# Substitutions in an antibody Fv against a Vibrio DUF6434 protein

The target was a DUF6434 domain-containing protein from Vibrio, possibly a single domain of it. Its site combined the N-terminus and nearby loops with a helical surface carrying both acidic and basic side chains.

Target sequence: MKKVDWHKNQIDDSTVITDSYKTTQNVRRYFKSKLGEQFKFDRDFMQWMNNATGLTMGDALQEWAKRNQVDS

Starting Fv: VH: EVQLVESGAEVKKPGSSVKVSCKASGDTSEYPVYSWVRQAPGQGLEWMGGILPSRGITNYAQKFQGRVTITADESTSTAYMELSSLRSEDTAVYYCARRGGDVEDGYYIYSGLAVWGQGTTVTVSS VL: QSALTQPASVSGSLGQSVTISCTGSSSLVLLLGRISWYQQHPGKAPNLMIYDTNRASGVSNRFSGSKSGNTASLTISGLQAEDEADYYCSSGPGFTYIVFGGGTKLTVL

The predicted pose of the binder on its target:
């Protein structure tokens, strides 16, 4: 089975979060391309990503959006 | 070949709960992901939520947040959807579905909801 | 109300082509990624026809998907009576957060 190179491979919405997942600059570029250059991981979301094996990067983007929606 | 078989039709009173099961057979995916989609009579498809059983991760559509609980039992390859505080508007066919595209060139690739259960009719009436 | 807009109905004659559109609102489509298409006959579960621009396994090459800007299109060529059904587009980067369009009834004349 091919592994995703989280440092070099192109990441898009369909990319599956594998057991080898690491929060790299390539991963940060993916989120910045979707959310803007001011995007930053917080600790809770980083931990969520580390437990999200089997989901896609698009799923992760939606989880971020859910957590960061406008407060009530 | 993956097949999904859902539990039988249900008739429920307002205010009660329903739990629909969805048994998968022939699924060899390492990380199966299941969704629940409903369709009221004469209406369109409405996504309710999904689950990644291997990690216990769930997400729910905002409309159903607080009323829906999706669970799974990996030992029996069965997913469950429970909807509480039922109203007449919850009368619908409830489908389970499984994400397709297990592997392409050594990567898991999303390919939509490739496999569907036969649907479970839930009728809510006094 | 769906963030993906489809016409309520379309029609076409036997042997002709028809195109069904699916247009996203600016607040959703760019974050949601790929569009999929489902066919549903009365009393049956939906059936995946297209994911992004690729046909699902076993789907006739008479069905094709395309996209331009905020609009995805399903084109059915060589219309047959069996193509008369409801068609739904959907969007979501994975299937955890999935939005369906309102559906389009295709009538074959």
């Amino acid at each position: 089975m091919k592994k995703v190179d989280w440092h070099k491979n192109q990441i898009d919405d369909s990319t599956v979060i594998t057991d080898s997942y690491k929060t790299t600059q390539n991963v940060r570029r993916y989120f910045k391309s979707k959310l803007g250059e001011q995007f930053k991981f917080d600790r809770d979301f980083m931990q969520w990503m580390n437990n999200a094996t089997g989901l896609t990067m698009g799923d992760a983007l939606q989880e971020w959006a859910k957590r960061n929606q406008v407060d009530s | 070949e993956v097949q999904l078989v859902e539990s039988g039709a249900e008739v429920k009173k307002p205010g009660s709960s329903v739990k629909v099961s969805c048994k998968a057979s022939g699924d060899t995916s390492e990380y199966p992901v299941y969704s629940w989609v409903r369709q009221a009579p004469g209406q369109g498809l409405e996504w309710m939520g999904g689950i990644l059983p291997s990690r216990g991760i769930t997400n729910y559509a905002q409309k159903f947040q607080g009323r829906v609980t999706i669970t799974a039992d990996e030992s029996t390859s069965t997913a469950y959807m429970e909807l509480s505080s039922l109203r007449s508007e919850d009368t619908a066919v409830y489908y389970c579905a499984r994400r397709g595209g297990d592997v392409e060139d050594g990567y898991y690739i999303y390919s939509g909801l490739a496999v569907w259960g036969q649907g479970t009719t839930v009728t809510v009436s006094s | 109300q769906s963030a993906l807009t489809q016409p309520a109905s379309v029609s076409g004659s036997l042997g002709q082509s028809v195109t069904i559109s699916c247009t996203g609102s600016s607040s959703l489509v760019l974050l949601l990624g790929r569009i999929s298409w489902y066919q549903q006959h009365p009393g049956k579960a939906p059936n995946l026809m297209i994911y992004d621009t690729n046909r699902a396994s076993g789907v006739s090459n008479r069905f094709s998907g395309s996209k331009s800007g905020n609009t995805a299109s399903l084109t059915i060529s060589g219309l047959q009576a069996e193509d008369e059904a409801d068609y739904y587009c959907s969007s979501g980067p994975g299937f955890t957060y999935i939005v369906f369009g309102g559906g389009t009834k295709l009538t074959v004349l």

All structures and outcomes here were computed, and none was verified by measurement. Numbering runs sequentially along each chain rather than by an antibody scheme, and Fv residues are marked heavy or light.

## Heavy Asn59Tyr/Arg99Thr/Tyr107Leu, light Pro93Asn

Heavy Asn59Tyr/Arg99Thr/Tyr107Leu with light Pro93Asn was predicted to weaken binding greatly. Heavy Arg99, in CDR-H3, had formed a salt bridge with target Asp59, which threonine cannot do. The other substitutions also replaced contacting residues, however, and the mutant could not be placed reliably.

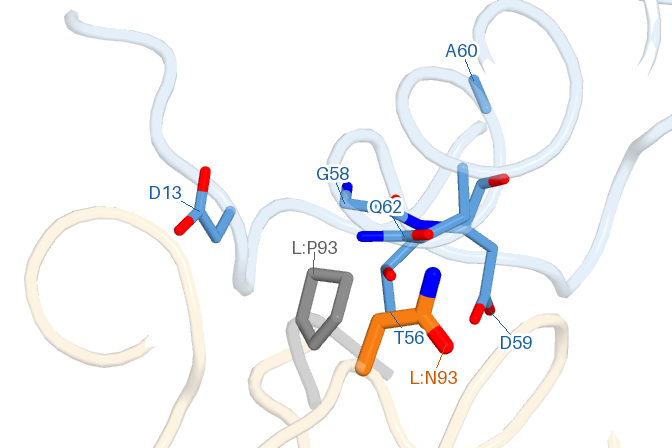
Light Pro93Asn is laid onto the earlier pose near target Gly58, Asp59 and Gln62, with the old side chain gray, the new orange and the target blue. In every panel, a dashed line is a polar contact in that particular model; a bond that most other predictions lack is treated as absent in the text.

## Heavy Leu52Tyr/Tyr108Ile

Heavy Leu52Tyr/Tyr108Ile left predicted affinity about level and was not kept. In a shifted pose, the new CDR-H2 tyrosine retained leucine's packing against target Gly54 and Leu55 and hydrogen-bonded to the target Thr53 backbone. Heavy position 108 lost target Val16, so gain and loss may have cancelled.

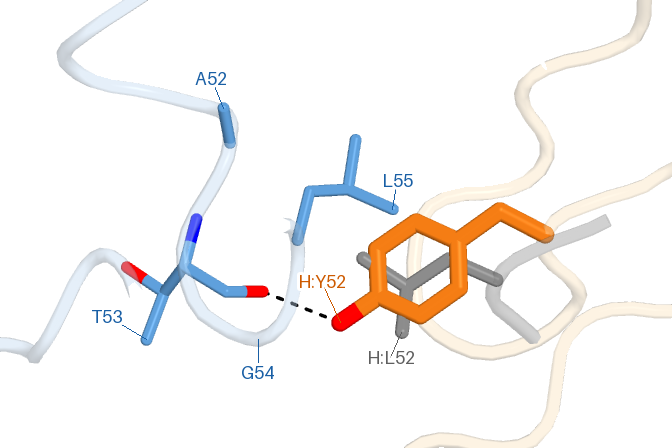
Heavy Leu52Tyr is shown beside target Thr53, Gly54 and Leu55.

## Heavy Val33Leu, light Thr96Lys

The mutant carrying heavy Val33Leu and light Thr96Lys was a poorer predicted binder. The valine had only grazed target Gly54, whereas the CDR-L3 threonine had hydrogen-bonded to target Asp59. Lysine may have been too long for that arrangement, though no dependable pose emerged to confirm it.

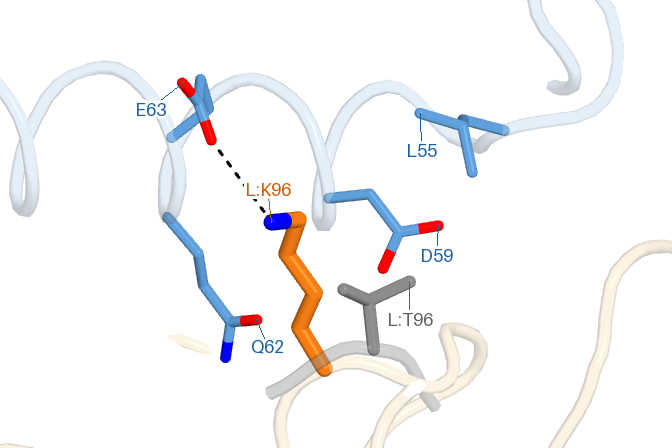
Light Thr96Lys is shown with target Asp59, Gln62 and Glu63.

## Heavy Leu52Val/Ile57Asp/Tyr108Ile, light Gly94Asn

Heavy Leu52Val/Ile57Asp/Tyr108Ile with light Gly94Asn scored far below the baseline. Heavy Leu52 and Ile57 had both rested against target Leu55. Shortening one and charging the other plausibly spoiled that hydrophobic patch, but the mutant's placement was too uncertain to tell.

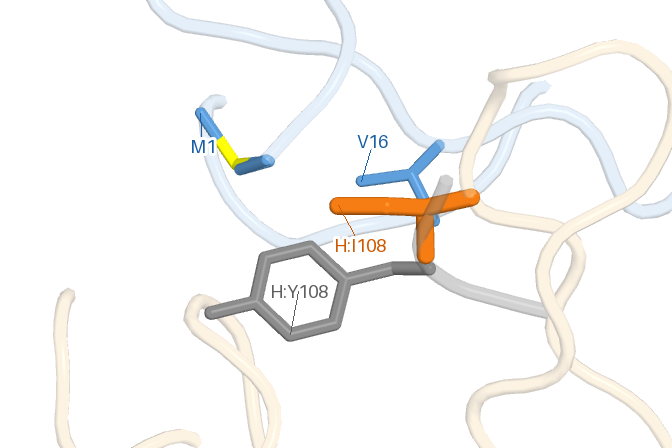
Heavy Tyr108Ile appears with target Met1 and Val16.

## Heavy Arg99Gln, light Pro93Glu

Predicted affinity decreased sharply with heavy Arg99Gln and light Pro93Glu. No reliable complex was obtained. The pair removed target Asp59's positive partner and put an acid where proline had lain against neighboring target Gly58, suggesting an electrostatic mismatch.

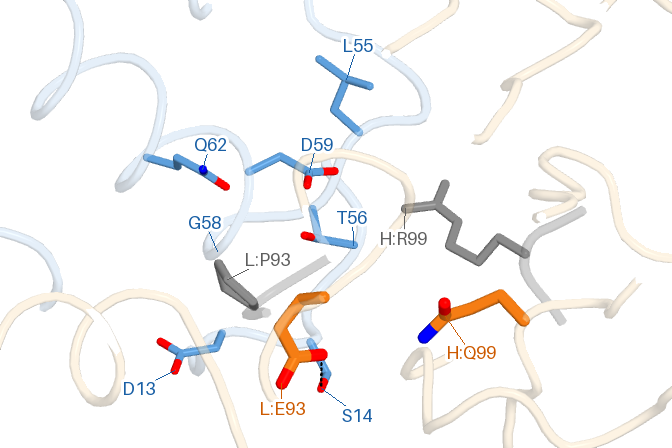
Light Pro93Glu and heavy Arg99Gln are drawn with target Gly58, Asp59 and Gln62.

## Heavy Gly106Tyr, light Leu31Arg

Heavy Gly106Tyr with light Leu31Arg was predicted to strengthen binding and became the baseline. The tyrosine lay against target Met1, while the arginine found no stable partner. Heavy Tyr107 gained hydrogen bonds to the backbone of target Lys2 and Val16, although heavy Tyr108 lost its packing on that valine. A better-seated CDR-H3 may explain the gain.

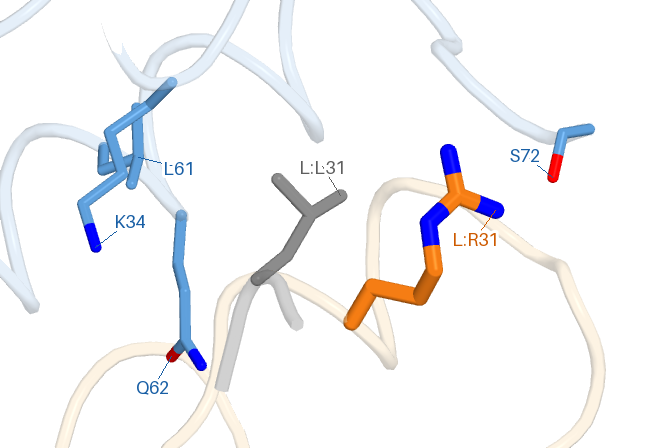
Light Leu31Arg is shown with target Lys34, Leu61 and Gln62.

## Heavy Tyr31Trp/Tyr107Trp

Heavy Tyr31Trp/Tyr107Trp was predicted to be harmless but no better, and was dropped. Heavy Trp31 extended its reach to target Val16 and Thr18. Heavy Trp107 still packed against target Lys2 and Val4, but lost tyrosine's hydrogen bond to that lysine's backbone, perhaps offsetting the added packing.

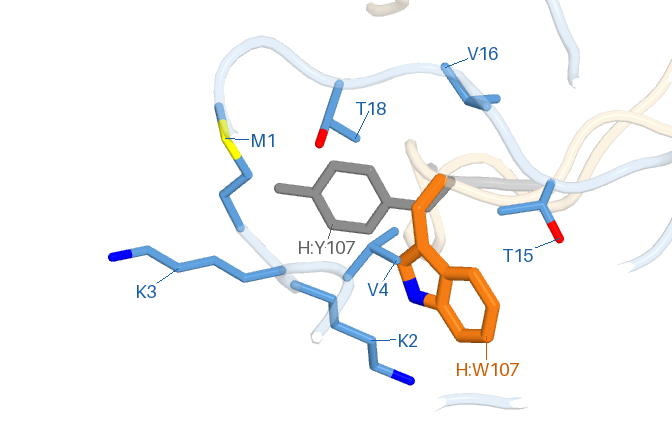
Heavy Tyr107Trp appears among target Lys2, Val4, Val16 and Thr18.

## Heavy Tyr110Arg, light Ile35Lys

With heavy Tyr110Arg and light Ile35Lys, predicted affinity increased, and both were carried forward. The heavy position only brushed target Ser14 before and after, and the light position never held a contact. The benefit may have been indirect, through CDR-L1: light Leu28 now met target Ala65, and the light Val29 backbone hydrogen-bonded to target Gln62 and Gln69.

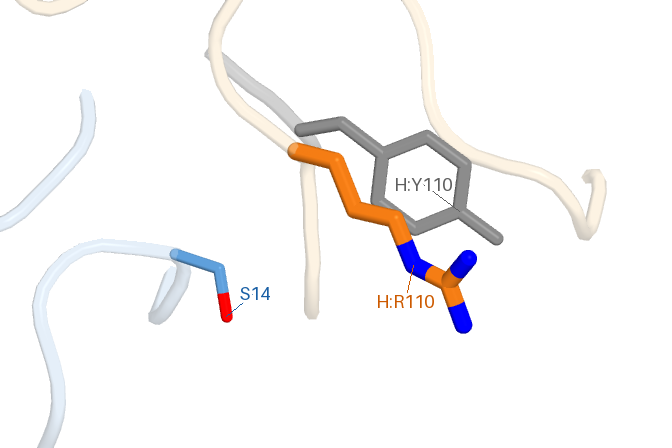
Heavy Tyr110Arg is shown with target Ser14.

## Heavy Asp105Ile/Tyr107Asp, light Phe95Leu/Thr96His

Heavy Asp105Ile/Tyr107Asp with light Phe95Leu/Thr96His made a far poorer predicted binder. Heavy Asp107 kept none of the tyrosine's contacts with the target's N-terminus, as might be expected of a small acid replacing a broad ring. The pose shifted, heavy Ile109 lost its backbone pairing with target Ser14, and light His96 lacked threonine's hydrogen bonds to target Asp59.

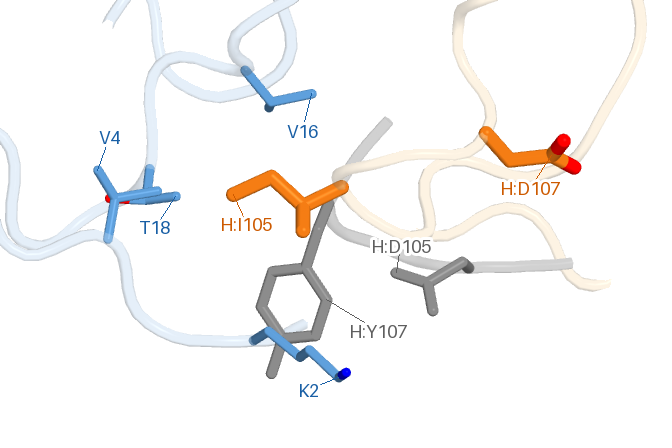
Heavy Asp105Ile/Tyr107Asp is shown with target Lys2, Val4 and Val16, the old binder laid onto the new pose.

## Heavy Ile109Gly/Ser111Tyr

Heavy Ile109Gly/Ser111Tyr was predicted to be harmful. Isoleucine had covered target Val16 and paired its backbone with target Ser14; glycine scarcely reached either. The new tyrosine met that serine, but the pose moved and heavy Tyr107 lost its N-terminal packing, possibly because glycine loosened the loop.

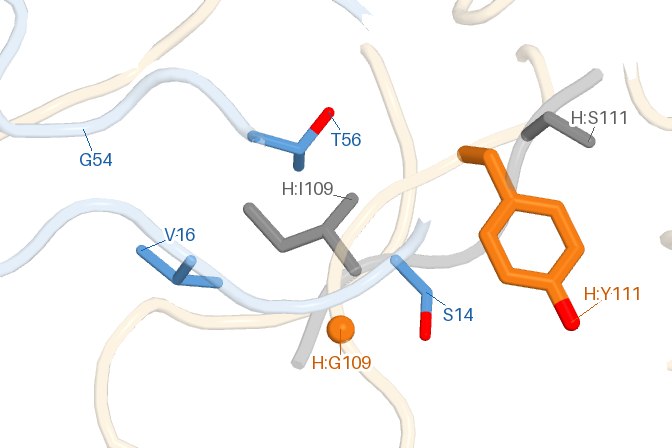
Heavy Ile109Gly/Ser111Tyr is drawn with target Ser14, Val16 and Thr56.

## Light Ser26Arg/Tyr97Thr

Light Ser26Arg/Tyr97Thr scored below the baseline. Direct contacts explained little, since light position 26 held none and light Tyr97 had only skimmed target Gln62 and Lys66. Elsewhere, CDR-L1 lost packing against target Ala65 and its hydrogen bond to target Gln62.

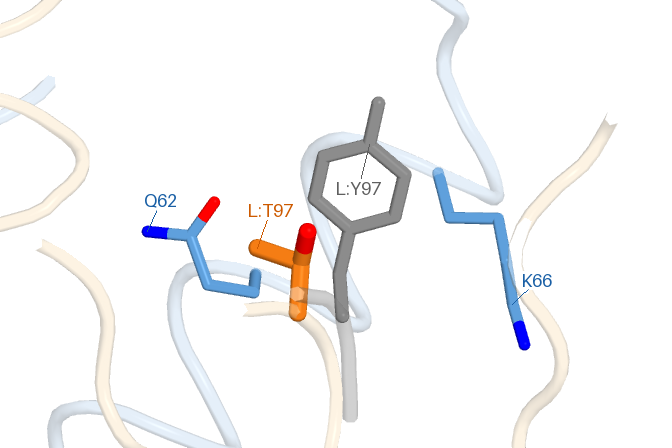
Light Tyr97Thr appears with target Gln62 and Lys66.

## Heavy Ile109Leu, light Thr96Arg

Heavy Ile109Leu with light Thr96Arg was predicted to weaken binding severely. Leucine preserved isoleucine's contacts, making arginine the likelier cause. It traded hydrogen bonds with target Asp59 for a salt bridge to target Glu63, close to the like charge of target Lys66. Heavy Asn59 and light Val29 also lost hydrogen bonds.

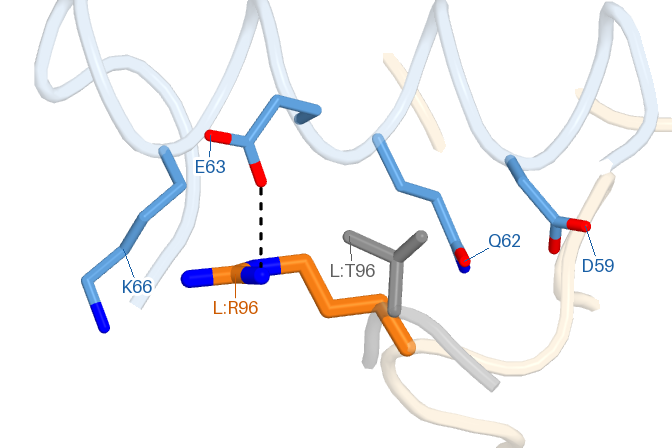
Light Thr96Arg is shown among target Asp59, Gln62, Glu63 and Lys66.

## Heavy Arg55Lys/Ile57Met/Asp105Glu, light Leu30Ile

Heavy Arg55Lys/Ile57Met/Asp105Glu with light Leu30Ile gave a better predicted binder, which became the baseline. Heavy Lys55 lay against target Thr53, where arginine had hydrogen-bonded to the target Asn51 backbone, and heavy Met57 grazed target Trp48, Asn51 and Leu55. Heavy Glu105 let go of target Met1, and light position 30 remained unengaged. These contacts did not explain the gain.

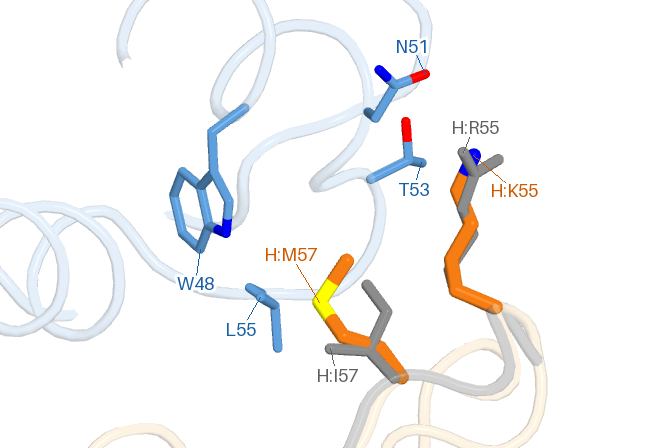
Heavy Arg55Lys/Ile57Met is drawn with target Trp48, Asn51, Thr53 and Leu55.

## Heavy Leu52Arg/Tyr108Arg

Predicted affinity decreased with heavy Leu52Arg/Tyr108Arg. Heavy Arg52 hydrogen-bonded to the target backbone from Asn51 to Thr53, and heavy Arg108 formed a salt bridge with target Asp12. These additions may not have repaid the cost of desolvating the charges and losing the old packing against target Gly54 and Thr15.

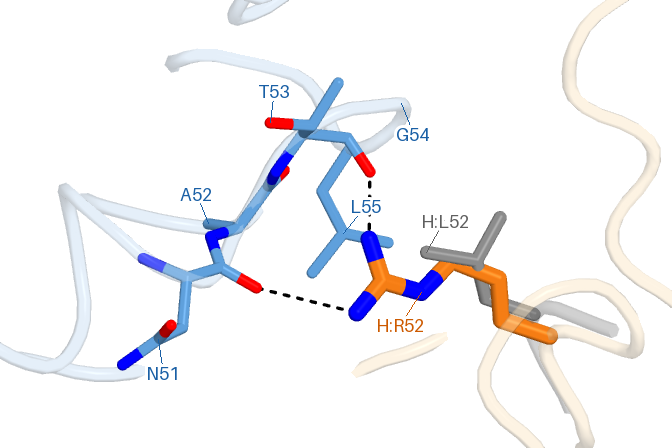
Heavy Leu52Arg appears beside target Asn51 through Leu55.

## Heavy Tyr108Val, light Lys35Ile

Heavy Tyr108Val with the reversion light Lys35Ile scored far below the baseline. Valine gave up tyrosine's contact with target Thr15. Light position 35 still held no contact, yet CDR-L1 lost interactions with target Gln62, Trp64 and Ala65. This hinted that the lysine supported that loop, though no mutant isolated it.

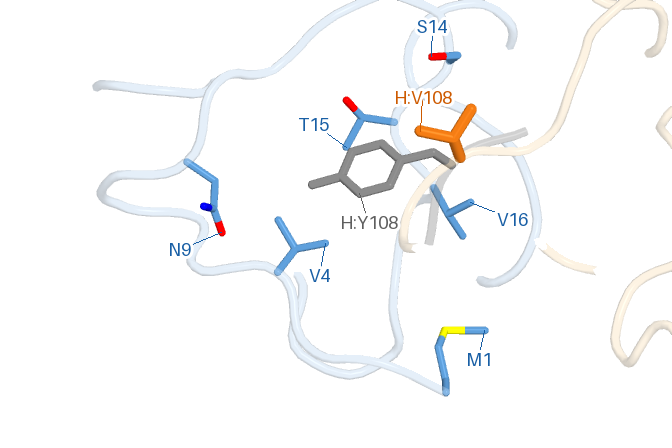
Heavy Tyr108Val is shown with target Ser14, Thr15 and Val16.

## Heavy Tyr31Val/Ser54Asn/Tyr107Trp/Tyr108Leu

Heavy Tyr31Val/Ser54Asn/Tyr107Trp/Tyr108Leu was predicted to be very harmful. Heavy Val31 lost target Thr53, heavy Leu108 moved from target Thr15 to Ser14, and heavy Trp107 covered less of the N-terminus; heavy position 54 stayed peripheral. Since that tryptophan had been tolerated earlier, accumulated losses seemed the likelier explanation.

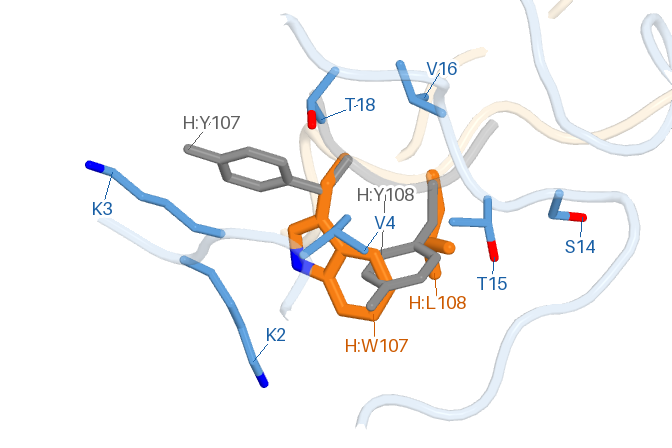
Heavy Tyr107Trp/Tyr108Leu is drawn with target Lys2, Val4, Ser14 and Thr15.

## Heavy Arg99Glu, light Tyr97Ala

Heavy Arg99Glu with light Tyr97Ala produced a much poorer predicted binder. The salt bridge to target Asp59 gave way to a presumably repulsive pair of acids, while alanine lost only a faint contact with target Gln62. CDR-H3 also rearranged, with heavy Tyr108 taking over heavy Tyr107's backbone pairing to target Val16.

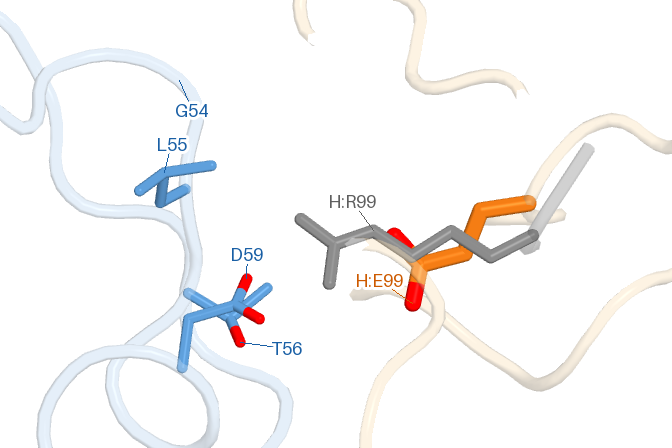
Heavy Arg99Glu is shown with target Gly54, Thr56 and Asp59.

## The substitutions carried forward

The best design combined heavy Arg55Lys/Ile57Met/Asp105Glu/Gly106Tyr/Tyr110Arg with light Leu30Ile/Leu31Arg/Ile35Lys. It was a far better predicted binder than the start, with a confidently modelled interface.

Final Fv: VH: EVQLVESGAEVKKPGSSVKVSCKASGDTSEYPVYSWVRQAPGQGLEWMGGILPSKGMTNYAQKFQGRVTITADESTSTAYMELSSLRSEDTAVYYCARRGGDVEEYYYIRSGLAVWGQGTTVTVSS VL: QSALTQPASVSGSLGQSVTISCTGSSSLVIRLGRKSWYQQHPGKAPNLMIYDTNRASGVSNRFSGSKSGNTASLTISGLQAEDEADYYCSSGPGFTYIVFGGGTKLTVL

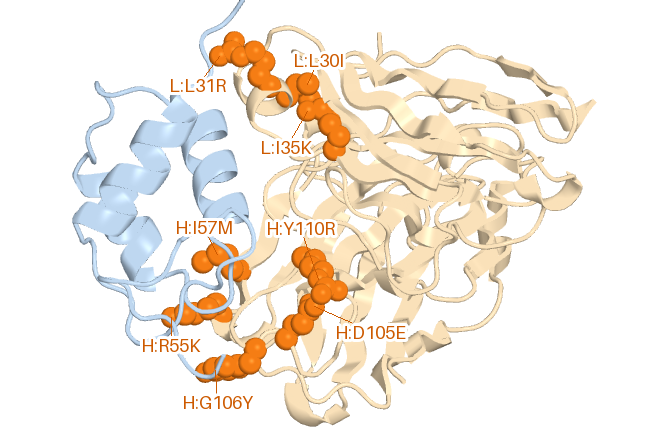
The whole final complex shows the target in pale blue, the Fv in pale orange and the substituted side chains as orange spheres.

Because every mutant combined substitutions, the preferences of individual positions remained inferences. Around target Asp59, the predictions favored a positive arginine at heavy 99 and a short, hydrogen-bonding threonine at light 96, with a compact proline at light 93. In CDR-H3 they favored an aromatic at heavy 107, where tyrosine both covered and hydrogen-bonded to the target's N-terminus, and an aliphatic side chain at heavy 109 over target Val16, its backbone paired with target Ser14.

The target loop from Thr53 to Leu55 suited an aromatic at heavy 31 and leucine or tyrosine at heavy 52. On the helix, light Leu28 and Val29 supplied hydrophobic packing at target Ala65 and backbone hydrogen bonds to nearby glutamines, possibly helped by light Lys35.

The predictions argued against acids near target Asp59, bulky or basic residues at light 96, shrinking the CDR-H3 anchors, and trading established contacts for new salt bridges. They favored keeping the central contacts intact and varying the residues around them.